The target is a Bro-N domain-containing protein from a Betaproteobacteria bacterium. Its binding site combines an exposed strand edge with the face of a neighboring helix, and the starting design is an 84-residue minibinder.

Target: MATVGGPVSQTYSSLTVGYSDSEDRLWLRLVRDGGEAKFWMTQRLAIALLDQSYGLMIGSGDAADLDREHHVAVEEFVRQQGDQAPPRDRESQIEVRSGLITSINVSAAKEGVAWTFVSTQGSAIFQGSRTEAHRLLEVFWRRIQAAGWRQSPPWNALSSQASVTKGI

Starting design: RIKEVDPYFYLAELDDDDDDDPLDRLFRAFQKFIREFISSLSGDSEVIQITITDDPDDNMITVTLSIGDMEFQFRFLWDDERKQ

In silico complex, binder last:
Amino acid sequence: MATVGGPVSQTYSSLTVGYSDSEDRLWLRLVRDGGEAKFWMTQRLAIALLDQSYGLMIGSGDAADLDREHHVAVEEFVRQQGDQAPPRDRESQIEVRSGLITSINVSAAKEGVAWTFVSTQGSAIFQGSRTEAHRLLEVFWRRIQAAGWRQSPPWNALSSQASVTKGI
Amino acid sequence: RIKEVDPYFYLAELDDDDDDDPLDRLFRAFQKFIREFISSLSGDSEVIQITITDDPDDNMITVTLSIGDMEFQFRFLWDDERKQ
């Protein structure tokens, strides 16, 4: 009965993403009532996650709302940094004995987005509203940028319509 | 029912600027496919899924797009993308 069809995939309420200089990988920590899950993520999967998740969101959503959703999520992220609680774990000190992610499933609908991170040691689901999804992608982008893996986020490639938000 | 899609075929339909980061080319090809395919669907109620799989053979990334009962696969080789 230890098969893929078992109740191995749990939904988690928080996701923390960091970058490890020594491993040149992202680490993920997901927390729920009753447990936590920890993963390593390669450069290839991190960039693919960023690009493909954003592409799925803009392809499945109302294009008129995408710039607003992203701006709101970024504004809340900056505001929270000013009032943020102390980090539970330091990013550079995370030595995680957990699975290396081998695949990521992204599911998008009008009401929200869900990510399933899969490794040989288990899987975990993180889901949220489209606004929360934009915040998660911004977090992934900032870690990818800090790692030096990529020069610009995917939403900059669509910035030819930046006439309304000019001046903020 | 699985349909294999050659990602380089979709890249040939895009601008042929080879200076682009291979990941940007993958993003634009995938985005173009999604927009064209979704515009042909009659409803907005379908859940759209992708599965991104790291294939250690040849450093490939496989992206499987699922809409309804149809699947499409995009396979990319990472080590040679800077030459394109």

Every structure and outcome here is computed, with nothing measured at the bench. Each step modifies the working design, meaning the best one so far. Swapped residues always belong to the binder, and the residues they contact belong to the target.

## Step 1: position 20

Aspartate 20 to leucine changes a loop residue with no consistent target contact. The swap yields a binder predicted to grip about as firmly as the working design. Leu20 makes no lasting contact either, which probably explains the indifference, and Asp20 stays.

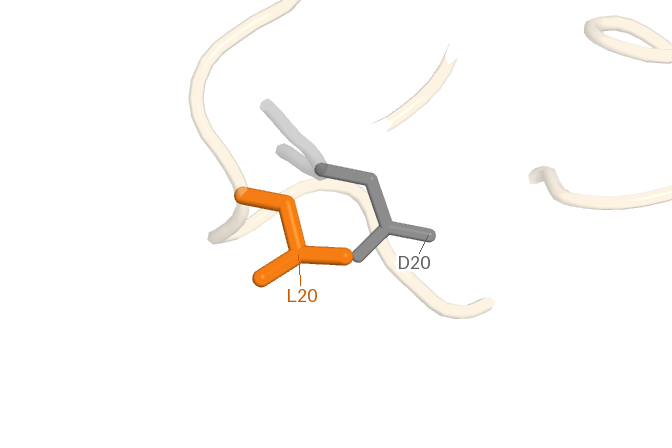
Aspartate 20 to leucine, with the old side chain gray and the new one orange; target residues, blue in the close-ups, are too distant to appear here. The close-ups each come from a single predicted structure, whose polar contacts are dashed; the text goes by what most predictions agree on, which may be fewer bonds.

## Step 2: position 30

Phenylalanine 30 to valine shrinks a second-helix residue resting against Gln52. With valine in place, predicted binding rises, and the swap is kept. Val30 still reaches Gln52, although the binder's Asn59 loses its hydrogen bond to Arg44. The contacts don't explain the gain; perhaps the smaller side chain lets the helix settle more comfortably.

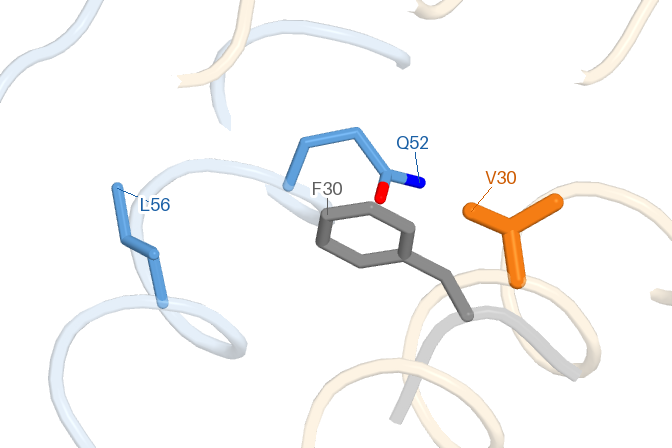
Phenylalanine 30 to valine, beside target Gln52 and Leu56.

## Step 3: position 52

Isoleucine 52 to asparagine alters the second strand, where the side chain nestles against Leu45, Ala48 and Gln52 and the backbone hydrogen-bonds to Ile104. Relative to the working design, it is predicted to bind far worse and is dropped. Asn52 keeps the backbone bond, but of the three helix residues it touches only Ala48. The binder's Val30 and Ile61 also lose contacts, and its Asp44 loses a salt bridge to Lys110. A polar amide is probably a poor filler for this largely greasy spot.

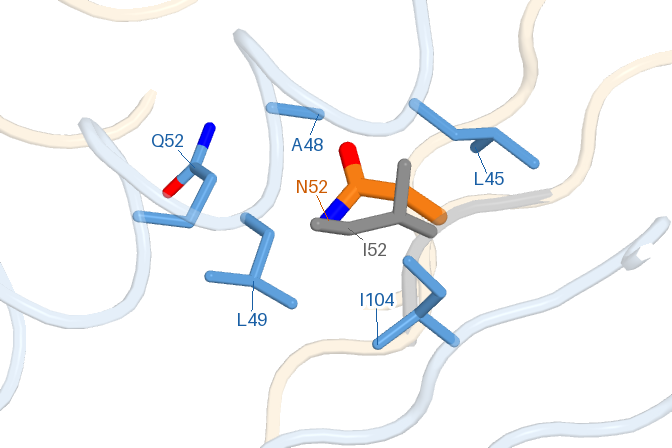
Isoleucine 52 to asparagine, among target Leu45, Ala48, Leu49, Gln52 and Ile104.

## Step 4: position 63

Valine 63 to isoleucine enlarges a third-strand residue that only grazes Gln52. In this variant the modelled hold is stronger, so it becomes the working design. Ile63 sits properly against Gln52. The extra carbon likely closes a gap, outweighing the loss of binder Phe27's contact with Asp51 and binder Asp44's salt bridge.

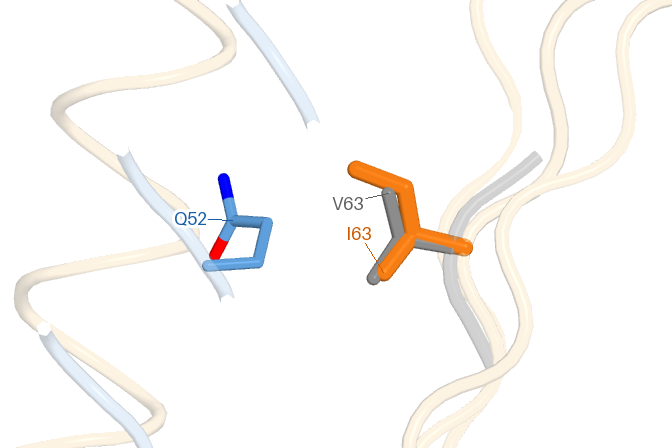
Valine 63 to isoleucine, next to target Gln52.

## Step 5: positions 47, 50, 54 and 61

This step combines valine 47 to isoleucine, isoleucine 50 to tyrosine, aspartate 54 to glutamate and isoleucine 61 to alanine. Val47 skims Ser107 through Ala109, while Ile50 touches Gln52 and Leu56 and pairs with Val106's backbone. Asp54 forms a salt bridge with Arg44, touches Leu45 and pairs with Thr102, and Ile61 leans on Arg44.

Together the swaps produce a large predicted loss in binding and are discarded. The complex can't be modelled reliably, so there are no new contacts to read. Crowding by the tyrosine is plausible, but no single swap can be blamed.

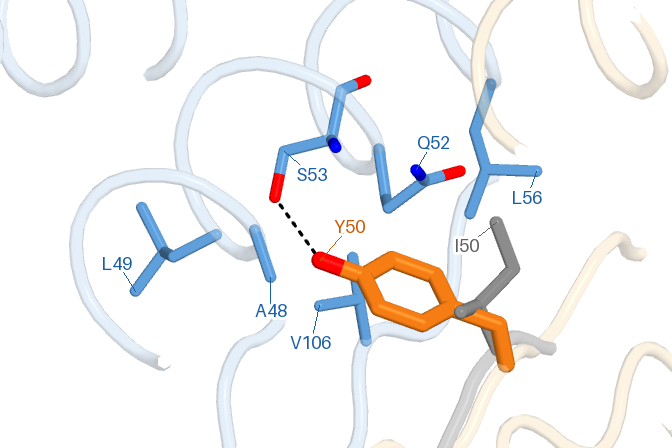
Isoleucine 50 to tyrosine, with target Ala48, Leu49, Gln52, Ser53, Leu56 and Val106.

## Step 6: position 49

Glutamine 49 to serine shortens a strand residue lying against Ser107. Versus the working design, it is expected to bind about equally well and isn't adopted. Ser49 keeps that contact, suggesting that glutamine's extra length adds little.

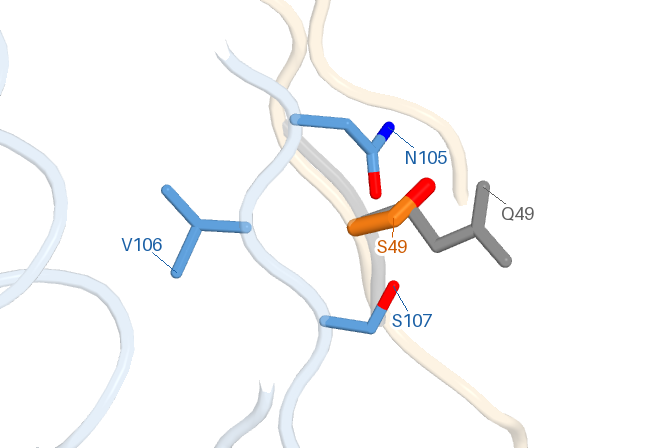
Glutamine 49 to serine, alongside target Asn105, Val106 and Ser107.

## Step 7: positions 48 to 51

Here the swaps are isoleucine 48 to proline, glutamine 49 to serine, isoleucine 50 to valine and threonine 51 to asparagine. Ile48 and Ile50 both touch Leu56 and pair with the backbones of Ala108 and Val106, respectively. Ile50 also reaches Gln52, Gln49 meets Ser107, and Thr51 hydrogen-bonds to Asn105.

The set yields a binder predicted to grip more firmly, and all four carry forward. Pro48 and Val50 preserve the backbone bonds and Leu56 contacts, though Val50 lets go of Gln52. Ser49 stays on Ser107, and Asn51 bonds to Ser103 instead. Elsewhere in the binder, Ile34 replaces Ile38 against Leu56, Val47 settles on Ala109, and Ile61 leaves Arg44. Proline may stiffen the approach to the strand, but the credit belongs to the group, and the serine alone made little difference.

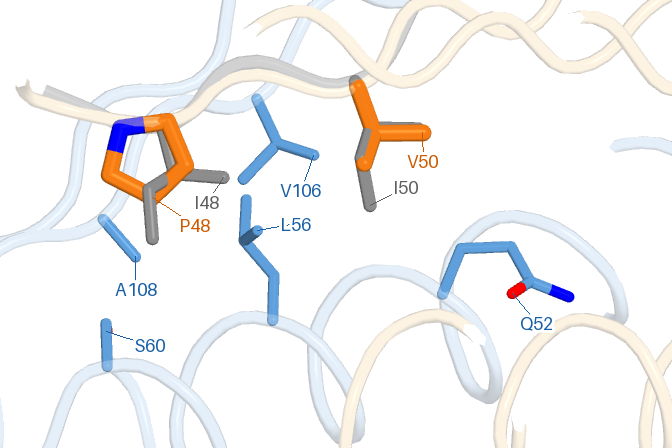
Isoleucine 50 to valine and isoleucine 48 to proline, near target Gln52, Leu56, Ser60, Val106 and Ala108.

## Step 8: positions 27, 28, 49 and 84

Phenylalanine 27 to leucine comes with arginine 28 to isoleucine, serine 49 to alanine and glutamine 84 to glutamate. Phe27 touches Ile47, Ala48 and Gln52. Arg28 lies along Arg150, despite their like charges, and hydrogen-bonds to Ser152. Ser49 meets Ser107, and Gln84 brushes Asp24 and Arg44.

With these in place, predicted binding falls, and none is kept. Leu27 and Ala49 retain their partners, while Glu84 has no stable contact. Ile28 still touches Arg150 but can't supply the bonds to Ser152, one possible contributor to the loss.

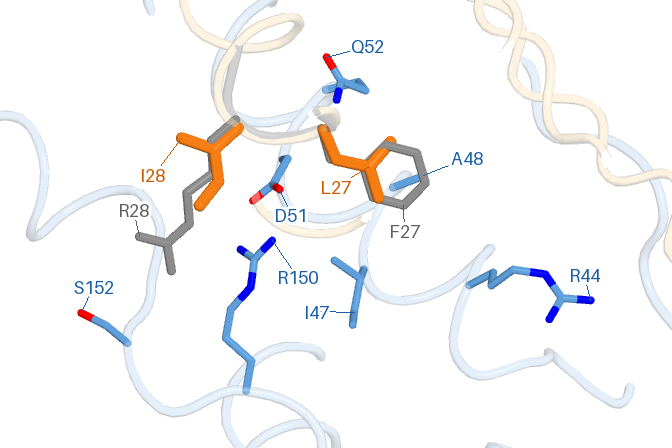
Phenylalanine 27 to leucine and arginine 28 to isoleucine, with target Arg44, Ile47, Ala48, Asp51, Gln52, Arg150 and Ser152.

## Step 9: position 38

Isoleucine 38 to valine trims a helix residue facing Gly59. The variant is predicted to bind about the same, so Ile38 stays. Val38 touches both Gly59 and Ser60, and either branched side chain seems able to cover this end of the target helix.

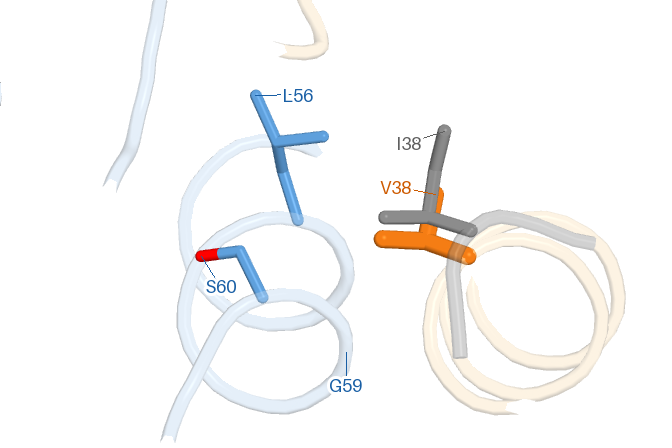
Isoleucine 38 to valine, near target Leu56, Gly59 and Ser60.

## Step 10: position 35

Arginine 35 to alanine removes a long, charged helix side chain lying over Gly55 and Ile58. The modelled hold is essentially unchanged, and Arg35 remains. Ala35 keeps both contacts, suggesting that the charge matters little. Binder Arg28 loses a bond to Ser152 but gains Asp51, while binder Asp24 adds contacts with Arg150, so those shifts may offset each other.

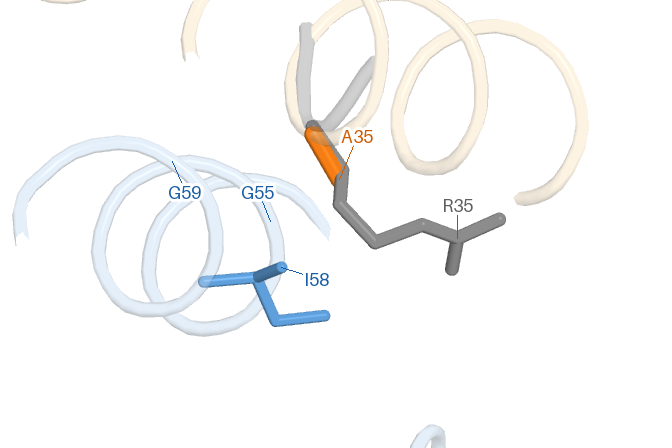
Arginine 35 to alanine, over target Gly55, Ile58 and Gly59.

## Step 11: position 47

Valine 47 to isoleucine, now on its own, enlarges a loop residue touching Ala109. It produces no real change in predicted binding and is set aside. Ile47 finds no new partner, and binder Arg28 slips off Arg150. This tolerance hints that the other swaps drove step 5's loss, though the surrounding sequence has since changed.

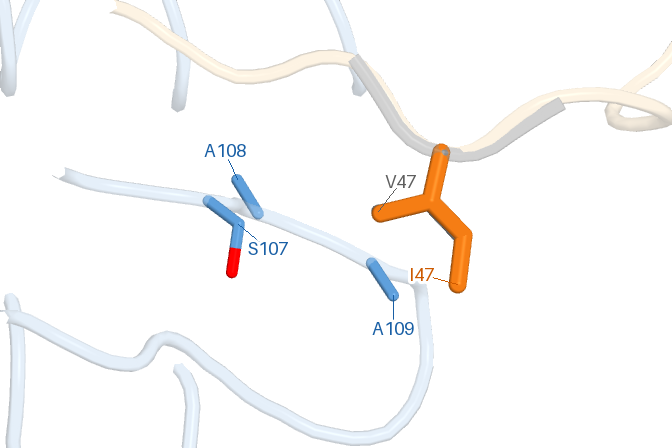
Valine 47 to isoleucine, beside target Ser107, Ala108 and Ala109.

## Step 12: positions 30, 34, 48 and 78

The swaps are valine 30 to isoleucine, isoleucine 34 to threonine, proline 48 to arginine and tryptophan 78 to asparagine. Val30 touches Gln52, Ile34 spans Gln52 and Leu56, Pro48 meets Leu56 and pairs with Ala108, and Trp78 rests on Arg44.

Versus the working design, the combination is expected to bind worse and is dropped. Ile30 keeps its contact, but Thr34 only skims the helix. Arg48 still pairs with Ala108, trading its close fit on Leu56 for hydrogen bonds to the backbones of Leu56 and Ile58. Asn78 adds a bond to Arg44. The new polar contacts may not repay the lost nonpolar cover on Leu56, though no swap is isolated.

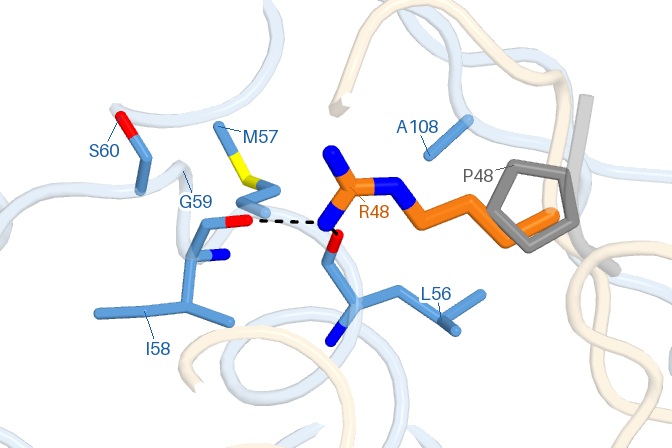
Proline 48 to arginine, with target Leu56 through Ser60 and Ala108.

## Step 13: position 34

Isoleucine 34 to tyrosine puts a ring at the helix position touching Gln52 and Leu56. This yields a binder predicted to grip far less firmly, so Ile34 stays. Tyr34 leaves Gln52 and lies on Gly55 and Leu56, while binder Arg28 loses contact with Arg150 and a bond to Ser152. The ring is probably too bulky and shifts the binder's helix.

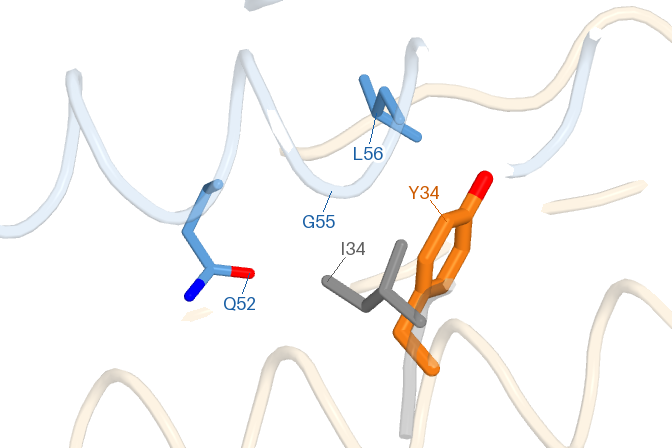
Isoleucine 34 to tyrosine, against target Gln52, Gly55 and Leu56.

## Step 14: positions 39, 50, 52 and 54

Serine 39 to proline joins valine 50 to threonine, isoleucine 52 to valine and aspartate 54 to tyrosine. Ser39 hydrogen-bonds to Gly59 through the backbone, Val50 touches Leu56, Ile52 touches Ala48 and Gln52, and Asp54 holds the salt bridge to Arg44.

With all four in place, predicted binding falls sharply, and they are discarded. Strand pairing survives, but Pro39 loses the Gly59 bond, Thr50 loses Leu56, and Val52 trades Gln52 for Leu45. Tyr54 still touches Arg44 and Leu45 but can't form the salt bridge, and binder Arg28 leaves Arg150 and Ser152. Any of these could contribute, and backbone pairing alone appears insufficient.

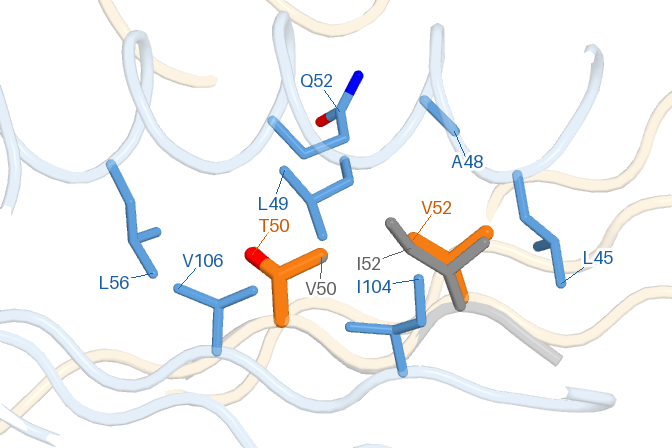
Isoleucine 52 to valine and valine 50 to threonine, among target Leu45, Ala48, Leu49, Gln52, Leu56, Ile104 and Val106.

## Step 15: position 31

Glutamine 31 to methionine changes a helix residue that touches Asp51 and has a backbone-mediated hydrogen bond with Gln52. It is predicted to bind about the same, so Gln31 stays. Met31 keeps both interactions and also reaches Pro154 and Leu158. Those additions may be too peripheral to matter.

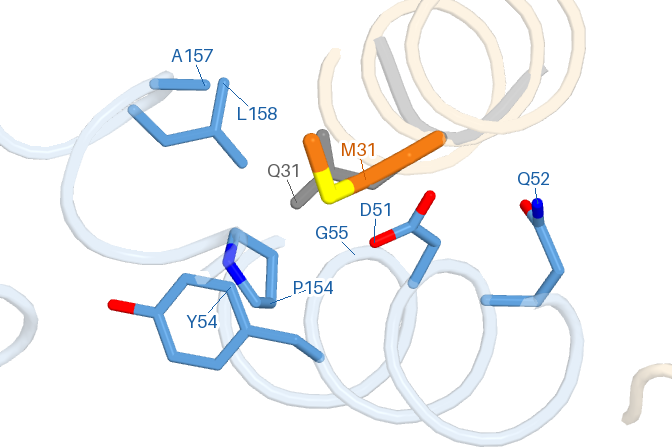
Glutamine 31 to methionine, with target Asp51, Gln52, Tyr54, Gly55, Pro154, Ala157 and Leu158.

## What this target wants

The best design is the one from step 7, carrying Val30, Pro48, Ser49, Val50, Asn51 and Ile63. It is predicted to bind far better than the start, with a confidently modelled interface.

Final design: RIKEVDPYFYLAELDDDDDDDPLDRLFRAVQKFIREFISSLSGDSEVPSVNITDDPDDNMITITLSIGDMEFQFRFLWDDERKQ

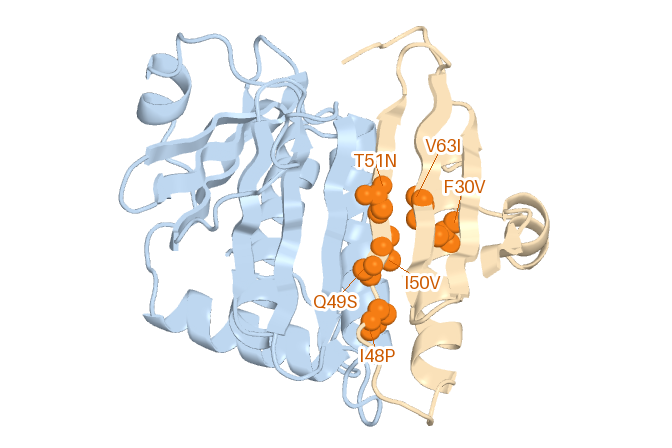
The final complex, with the target pale blue, the binder pale orange and the side chains that differ from the start as orange spheres.

The predictions favor a binder whose positions 48, 50, 52 and 54 pair backbone to backbone with the target's Ala108, Val106, Ile104 and Thr102. Compact nonpolar side chains should cover the target helix around Ala48, Gln52 and Leu56: valine at binder positions 30 and 50, isoleucine at 34, 52 and 63, and proline at 48.

At the edges, the favored design keeps binder Asp54 against target Arg44, binder Asp24 against target Arg150, and binder Arg28 bonded to target Ser152, though none was changed alone. Binder positions 20, 31, 35, 38, 47 and 49 each tolerate the single swap tried. The clearest things to avoid are a bulky ring at 34 and a polar amide at 52. More tentatively, the combined swaps also argue against making positions 34, 48 or 50 polar where they meet the target's Leu56.